Fitting a nanobody to a bacterial peptidyl-prolyl cis-trans isomerase

The surface this nanobody covers on its target, a bacterial peptidyl-prolyl cis-trans isomerase, is a largely aromatic pocket bordered by loops. All the structures and binding effects that follow are computed, and none has been measured.

The target sequence is: MVVPTTPAPTSMEVADLIKGTGTVLKTGDKFTAQYVLADYASHNDLQSSWSQGGFSATLSTGNLIAGWVKGLPGMKVGGRRELIIPPSLAYGAAGQSGIPGNDTLVFIVDLLKIG

The starting nanobody is: EVQLQASGGGLVQAGGSLRLSCAASGRTGSIKAMAWFRQAPGKEREFVTAIRWHTGSTSYTDSVKGRFTISRDNAKNTVYLEMNSLKPEDTAVYYCATPKFILFISTEEEENYGYWGQGTQVTVSS

Predicted starting complex, target first:
């Protein structure tokens, strides 16, 4: 995964790396995706869903980190989207297992299926 | 890869108590939460309780609040479920589980859990 070398942004950045052609993802949808997660500052890969047969979830507030709930709607099946998520939309000052506090995260998300 | 071993089930009379344990092994450094689910005969598996690893914060389904207590021992990578004032309705196979993916912040959704123990039977007789 390629992580930008510029200073971490203060707000979430979203970019479609590959535009999908299928159904459009909306908030509240159940979906299946693959993702890779890296730390923005260190460029280290932290986690990946590849090899697990896909990551399936409901795209809703309270279920997933806020950056995903805000950043994925509008994505089409078959697409690949980059999210650069500030800590306020991820794990905040507290962090999480394996994620330091106040950490900016980079996700690459492939949307495989809706429903 | 995390392996979970649940134990401590058994037969108990209504009003009695049991303590379940769930020990984690393997790649345990990524554990962020542990939960108990249960499946009664002929019913779907349902959430019982969870504890977040780094904060110790807990949640409980309404039917067990005040009767069940989840706790953790981080040094042993183990969670415990103290079940008091047991009722026949608590009869089920109890499963412990841990999430596979860091993205989930809800601890109550079964779909969020990717590693599961084999379960331990709890039977409460009247």
């Amino acid at each position: 995964m390629v992580v930008p070398t510029t200073p971490a942004p203060t707000s979430m950045e979203v970019a479609d790396l590959i535009k999908g052609t299928g159904t459009v993802l909306k908030t509240g949808d159940k979906f299946t995706a693959q993702y890779v997660l890296a730390d923005y500052a260190s460029h280290n890969d932290l986690q990946s869903s590849w090899s697990q047969g896909g990551f399936s979830a409901t795209l809703s507030t309270g279920n997933l980190i806020a950056g995903w709930v805000k950043g994925l709607p509008g994505m089409k099946v078959g697409g690949r989207r980059e999210l650069i998520i500030p800590p306020s939309l991820a794990y905040g000052a507290a962090g999480q297992s394996g994620i330091p506090g106040n950490d900016t995260l980079v996700f690459i998300v492939d949307l495989l299926k809706i429903g | 890869e995390v392996q979970l071993q649940a134990s401590g089930g058994g037969l108990v009379q209504a009003g009695g108590s049991l303590r379940l344990s769930c020990a984690a092994s393997g790649r345990t450094g990524s554990i962020k939460a542990m939960a108990w689910f249960r499946q009664a005969p002929g019913k779907e598996r349902e959430f019982v309780t969870a504890i977040r690893w780094h904060t110790g914060s807990t949640s409980y389904t309404d039917s067990v609040k005040g009767r069940f207590t989840i706790s953790r021992d981080n040094a042993k990578n183990t969670v415990y479920l103290e079940m008091n004032s047991l009722k026949p309705e608590d009869t089920a196979v109890y499963y412990c589980a841990t999430p596979k993916f860091i993205l989930f912040i809800s601890t109550e959704e079964e779909e969020n859990y990717g590693y599961w123990g084999q379960g331990t039977q709890v039977t409460v007789s009247s």

Residues are numbered sequentially along each chain, without an antibody scheme. The binder's CDR3 lies across the pocket, while CDR1 and CDR2 face the target loop carrying Q96 and S97. Every change is made in the binder, and each design is compared with its parent, the best design so far.

In CDR2, H54 grazes target Q96. In CDR3, L103 nestles among target Y35, F55, I65, W68 and F107, its backbone hydrogen-bonded to that of I65. Do H54->I and L103->D leave predicted binding increased, decreased or unchanged?

Greatly decreased. No reliable bound arrangement emerges, and the parent stays. A likely cause is the cost of burying a charge among nonpolar side chains, though the two changes are not separated.

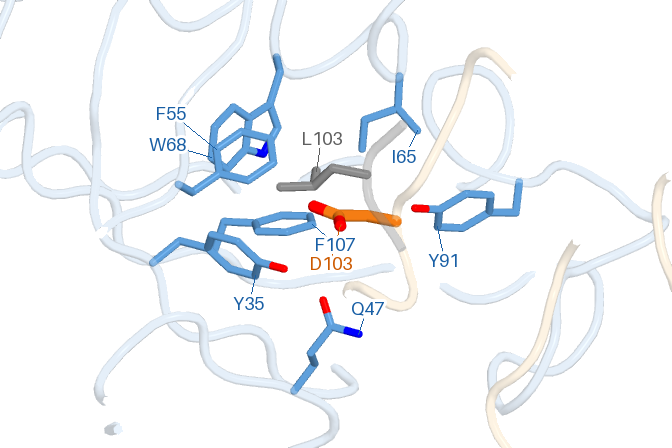
L103->D is overlaid on the parent's pose, with the old side chain gray, the new one orange, and target residues including Y35, F55 and W68 blue. Dashes in these pictures mark polar contacts in a single prediction; some don't hold up in repeat predictions, and the text doesn't count them.

Binder F101 rests against target Y35, S49, Q52 and F55, and binder S106 shares a backbone hydrogen bond with target G62. What consequence do the CDR3 changes F101->Y and S106->P have for modelled binding?

It becomes much weaker, and the binder cannot be placed with confidence. Proline lacks an amide hydrogen and restricts the backbone, which may disturb the pairing with G62. Tyrosine's hydroxyl may also fit poorly.

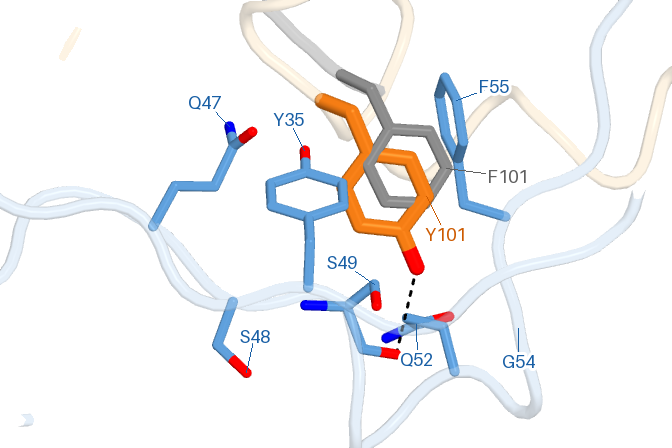
F101->Y is shown with target Y35, S49, Q52 and F55.

Is L103->D in the pocket, paired with S106->T at the backbone link to target G62, neutral as far as binding goes?

No, it is predicted to be highly detrimental, with no dependable pose. Threonine is a modest step from serine, so suspicion falls mainly on the aspartate.

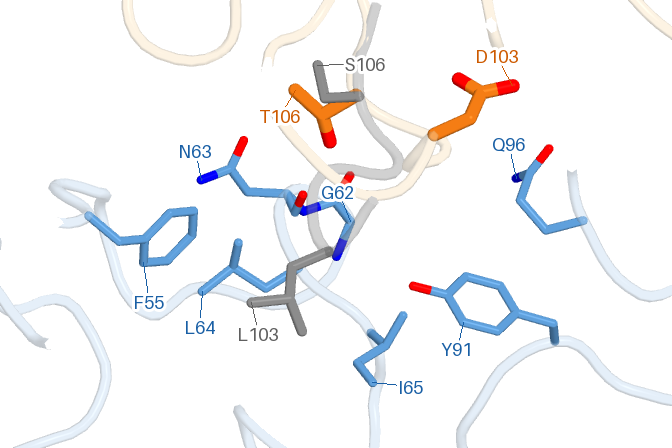
L103->D and S106->T are overlaid on the parent's pose near target F55, G62, N63 and I65.

G29 in CDR1 brushes target S97. Is the effect of G29->S, together with L103->E among the pocket's aromatic rings, positive, negative or null for computed affinity?

Strongly negative, and the new contacts cannot be trusted. Glutamate reaches farther than aspartate, but presumably faces the same penalty for taking its charge out of water.

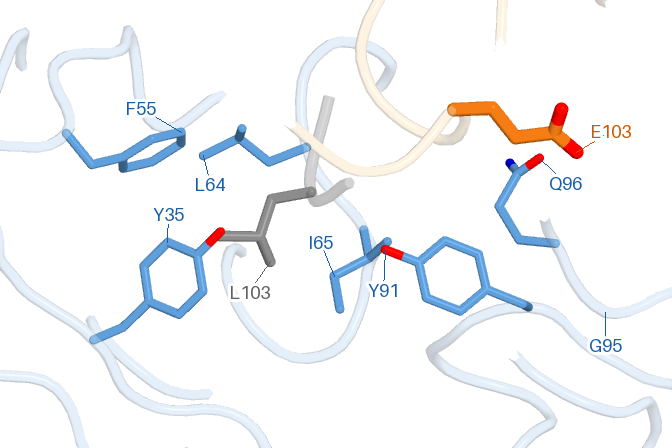
L103->E is overlaid on the parent's pose beside target Y35, F55 and I65.

S30 in CDR1 lightly meets target S97, while K100 in CDR3 leans on target Q52 and hydrogen-bonds to it. With S30->N and K100->S, does predicted binding rise, fall or hold?

It falls, and the bound position is uncertain. Losing lysine's reach toward Q52 is a plausible reason, but the asparagine could contribute.

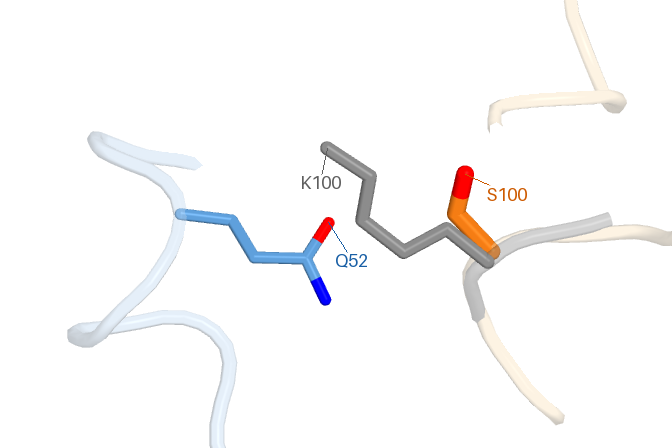
K100->S is shown with target Q52.

Binder I102 lies against target Q47, Y91 and I99, with a hydrogen bond from its backbone to Y91. What happens to binding when I102->V accompanies L103->N in the pocket next door?

It is expected to become far weaker. No convincing complex forms in the model, so the starting design remains the parent. Asparagine is uncharged, suggesting that polarity alone may be costly here, although the shorter valine could also lose packing.

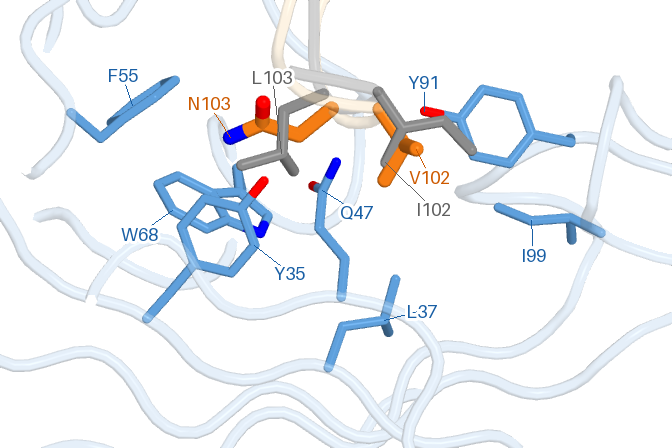
I102->V and L103->N are shown among target Y35, Q47, W68, Y91 and I99.

K32 in CDR1 presses against target Q96, which binder H54 only skims. Are K32->Y and H54->V neutral for binding?

No, they are predicted to be beneficial, and this design becomes the parent. Y32 keeps the contact with Q96, and V54 now settles against it too. A compact valine may fit this loop more comfortably, but either change could supply the gain.

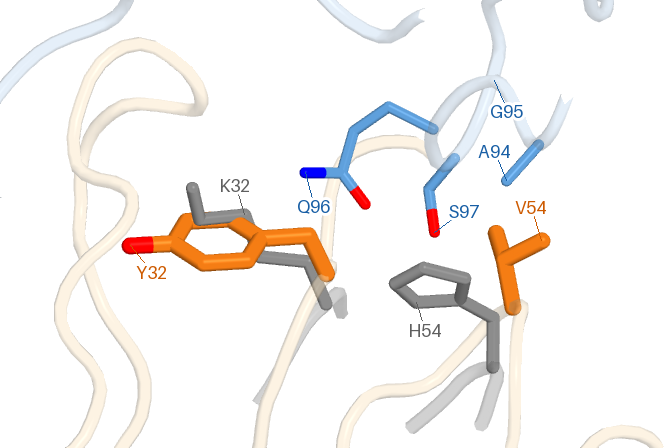
K32->Y and H54->V are shown beside target G95, Q96 and S97.

Binder Y32 sits on target Q96. In CDR3, I105 touches the target stretch G62, N63, L64 and I65, pairing backbones with N63. Is the effect of Y32->T and I105->L on modelled affinity positive, negative or null?

Strongly positive, and both are carried forward. T32 still meets Q96, while L105 keeps the N63 hydrogen bond and packs against just L64 and I65. Leucine may sit more easily along this loop, but the contacts do not explain so large a gain.

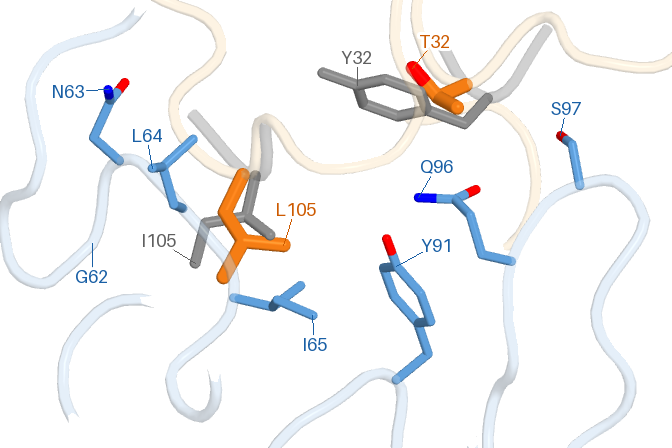
Y32->T and I105->L are shown with target N63, L64, I65 and Q96.

Binder L103 occupies the pocket, and E111, farther along CDR3, forms a salt bridge with target K30. After L103->I and E111->T, is predicted binding increased, decreased or unchanged?

Essentially unchanged, so the parent is kept. I103 retains the aromatic neighbours and the backbone bond to target I65, though it stops packing against that residue. T111 makes no lasting contact, and binder K100 shifts its hydrogen bond from the backbone of target Q52 to the side chain. The pocket seems to accept a similar aliphatic residue, and the salt bridge looks dispensable, unless opposing effects cancel.

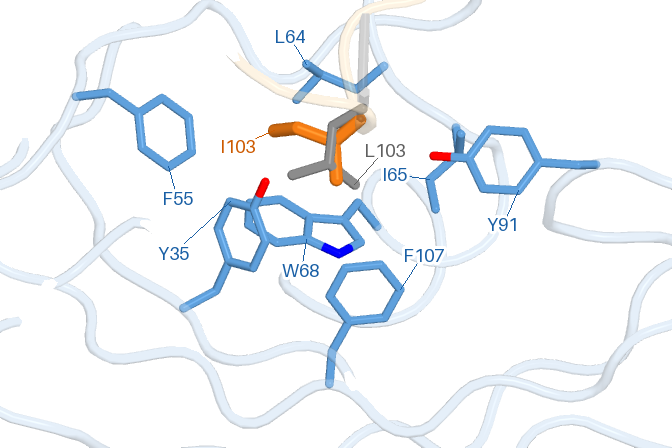
L103->I is shown among target Y35, F55, W68 and F107.

Binder V54 rests on target Q96, and binder L105 on target L64 and I65. What do V54->G and L105->I do to computed binding?

It becomes much weaker. G54 has no stable contact with the target, and I105 resumes its earlier contacts from G62 to I65. Lost packing at Q96 and a poorer fit of isoleucine may both matter.

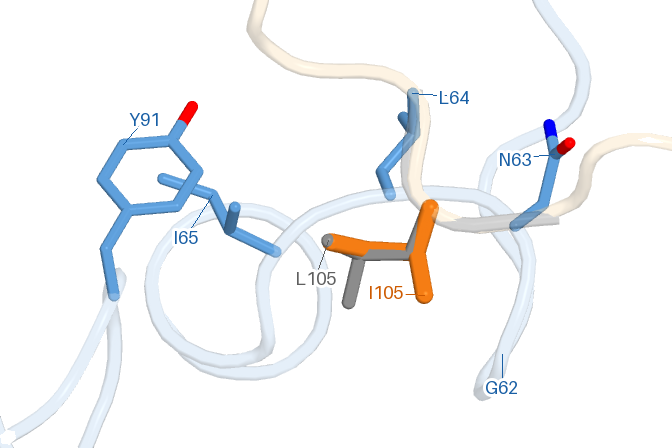
L105->I is shown beside target G62, N63, L64 and I65.

Now take T32->L, where threonine contacts target Q96, with L105->I, where leucine contacts target L64 and I65. Is this pair neutral for binding?

No, it is detrimental in the prediction. L32 still lies against Q96, and I105 again spreads onto target G62 and N63. Touching more of the target need not mean fitting it better, and the contacts do not reveal which change is responsible.

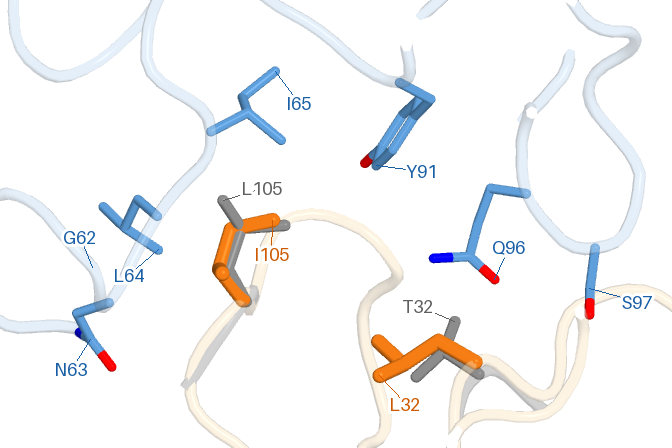
T32->L and L105->I are shown with target G62, N63, L64, I65 and Q96.

Binder S30 makes glancing contact with target Q47 and S97, close to where T32 meets target Q96. Do S30->G and T32->L have a positive, negative or null effect on expected affinity?

A strongly negative one. G30 brushes only S97, and L32 merely grazes Q96 and S97. Glycine may loosen CDR1, and leucine may suit this polar edge less well than threonine.

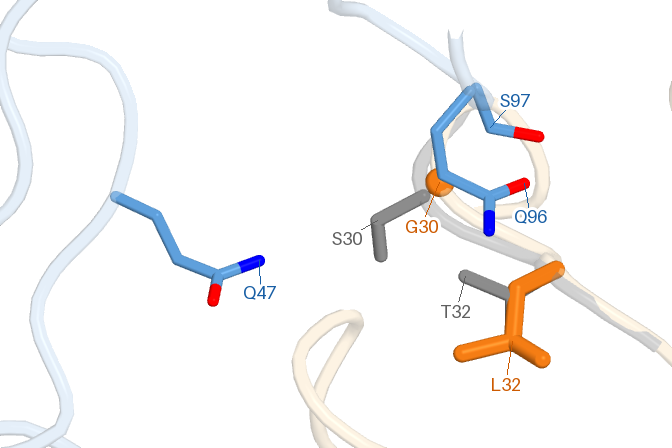
S30->G and T32->L are shown near target Q47, Q96 and S97.

Binder L105 lies on target L64 and I65 and pairs backbones with N63, while binder S106 pairs with target G62 and touches N63. Do L105->T and S106->N raise predicted binding, lower it or leave it alone?

They raise it, giving a new parent. T105 preserves leucine's contacts and adds hydrogen bonds to the target backbone at G62, N63 and L64, while N106 contacts what serine did. The threonine hydroxyl probably helps by satisfying the loop's polar backbone groups, though it is not tested alone.

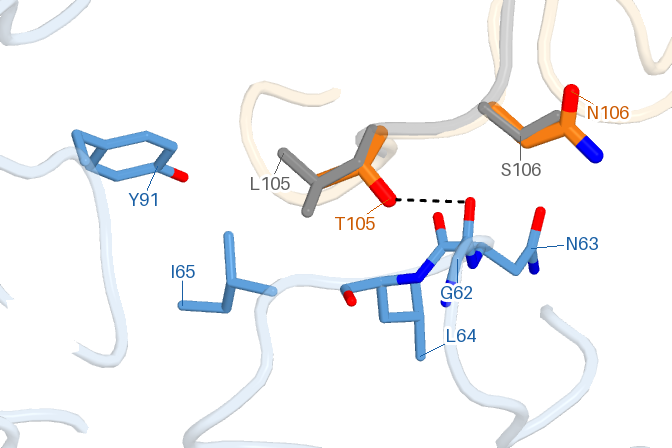
L105->T and S106->N are shown along target G62, N63, L64 and I65.

In CDR1, the backbone of I31 hydrogen-bonds to target S97, and binder L103 still sits in the aromatic pocket. What follows for modelled binding from I31->S and L103->Y?

It becomes far weaker, with no trustworthy placement of the binder. Tyrosine may be too bulky for the pocket or bury its hydroxyl unfavorably, and the serine might unsettle CDR1.

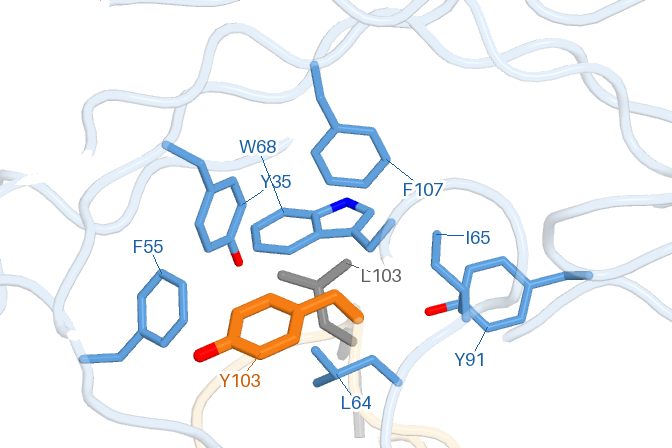
L103->Y is shown among target Y35, F55, W68 and F107.

Binder T32 and V54 both lean on target Q96. Is making T32->L and V54->H neutral as far as binding goes?

No, it is predicted to be very detrimental, and the parent stands. L32 keeps the Q96 contact, and H54 meets both target G95 and Q96, so the contacts alone do not explain the loss.

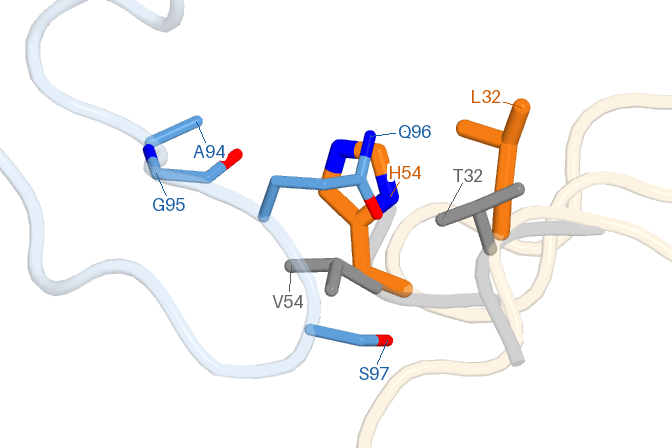
T32->L and V54->H are shown beside target G95, Q96 and S97.

The best design overall carries K32->T, H54->V, I105->T and S106->N. It is predicted to bind far better than the start, with a confidently modelled interface.

Its sequence is: EVQLQASGGGLVQAGGSLRLSCAASGRTGSITAMAWFRQAPGKEREFVTAIRWVTGSTSYTDSVKGRFTISRDNAKNTVYLEMNSLKPEDTAVYYCATPKFILFTNTEEEENYGYWGQGTQVTVSS

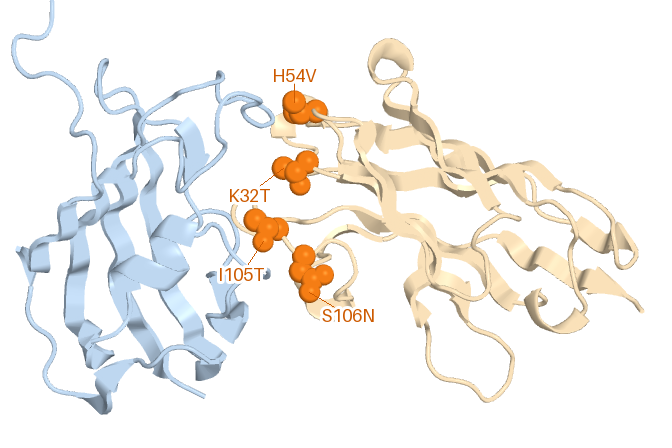
The whole final complex is shown with the target pale blue, the binder pale orange, and side chains that differ from the start as orange spheres.

What, then, does this target want? The predictions favor a hydrophobic CDR3 core of F101, I102, L103 and F104, the last lying against target F55, A57 and L64. Binder position 103 calls for a medium-sized aliphatic side chain, leucine or isoleucine. Every design placing aspartate, glutamate, asparagine or tyrosine there fares far worse.

Beside the pocket, the predictions favor backbone pairing with target G62 and N63, using threonine at binder position 105 and asparagine at 106. Designs with leucine at 105 come next, ahead of those with isoleucine, and proline at 106 looks risky. Binder K100 seems worth keeping against target Q52, whereas the salt bridge from binder E111 appears optional.

At target Q96, the favored pair is compact: threonine at binder position 32 and valine at 54. Designs that swap in leucine at 32, or glycine or histidine at 54, lose ground. Because the changes always come in pairs, each of these single-position preferences remains an inference.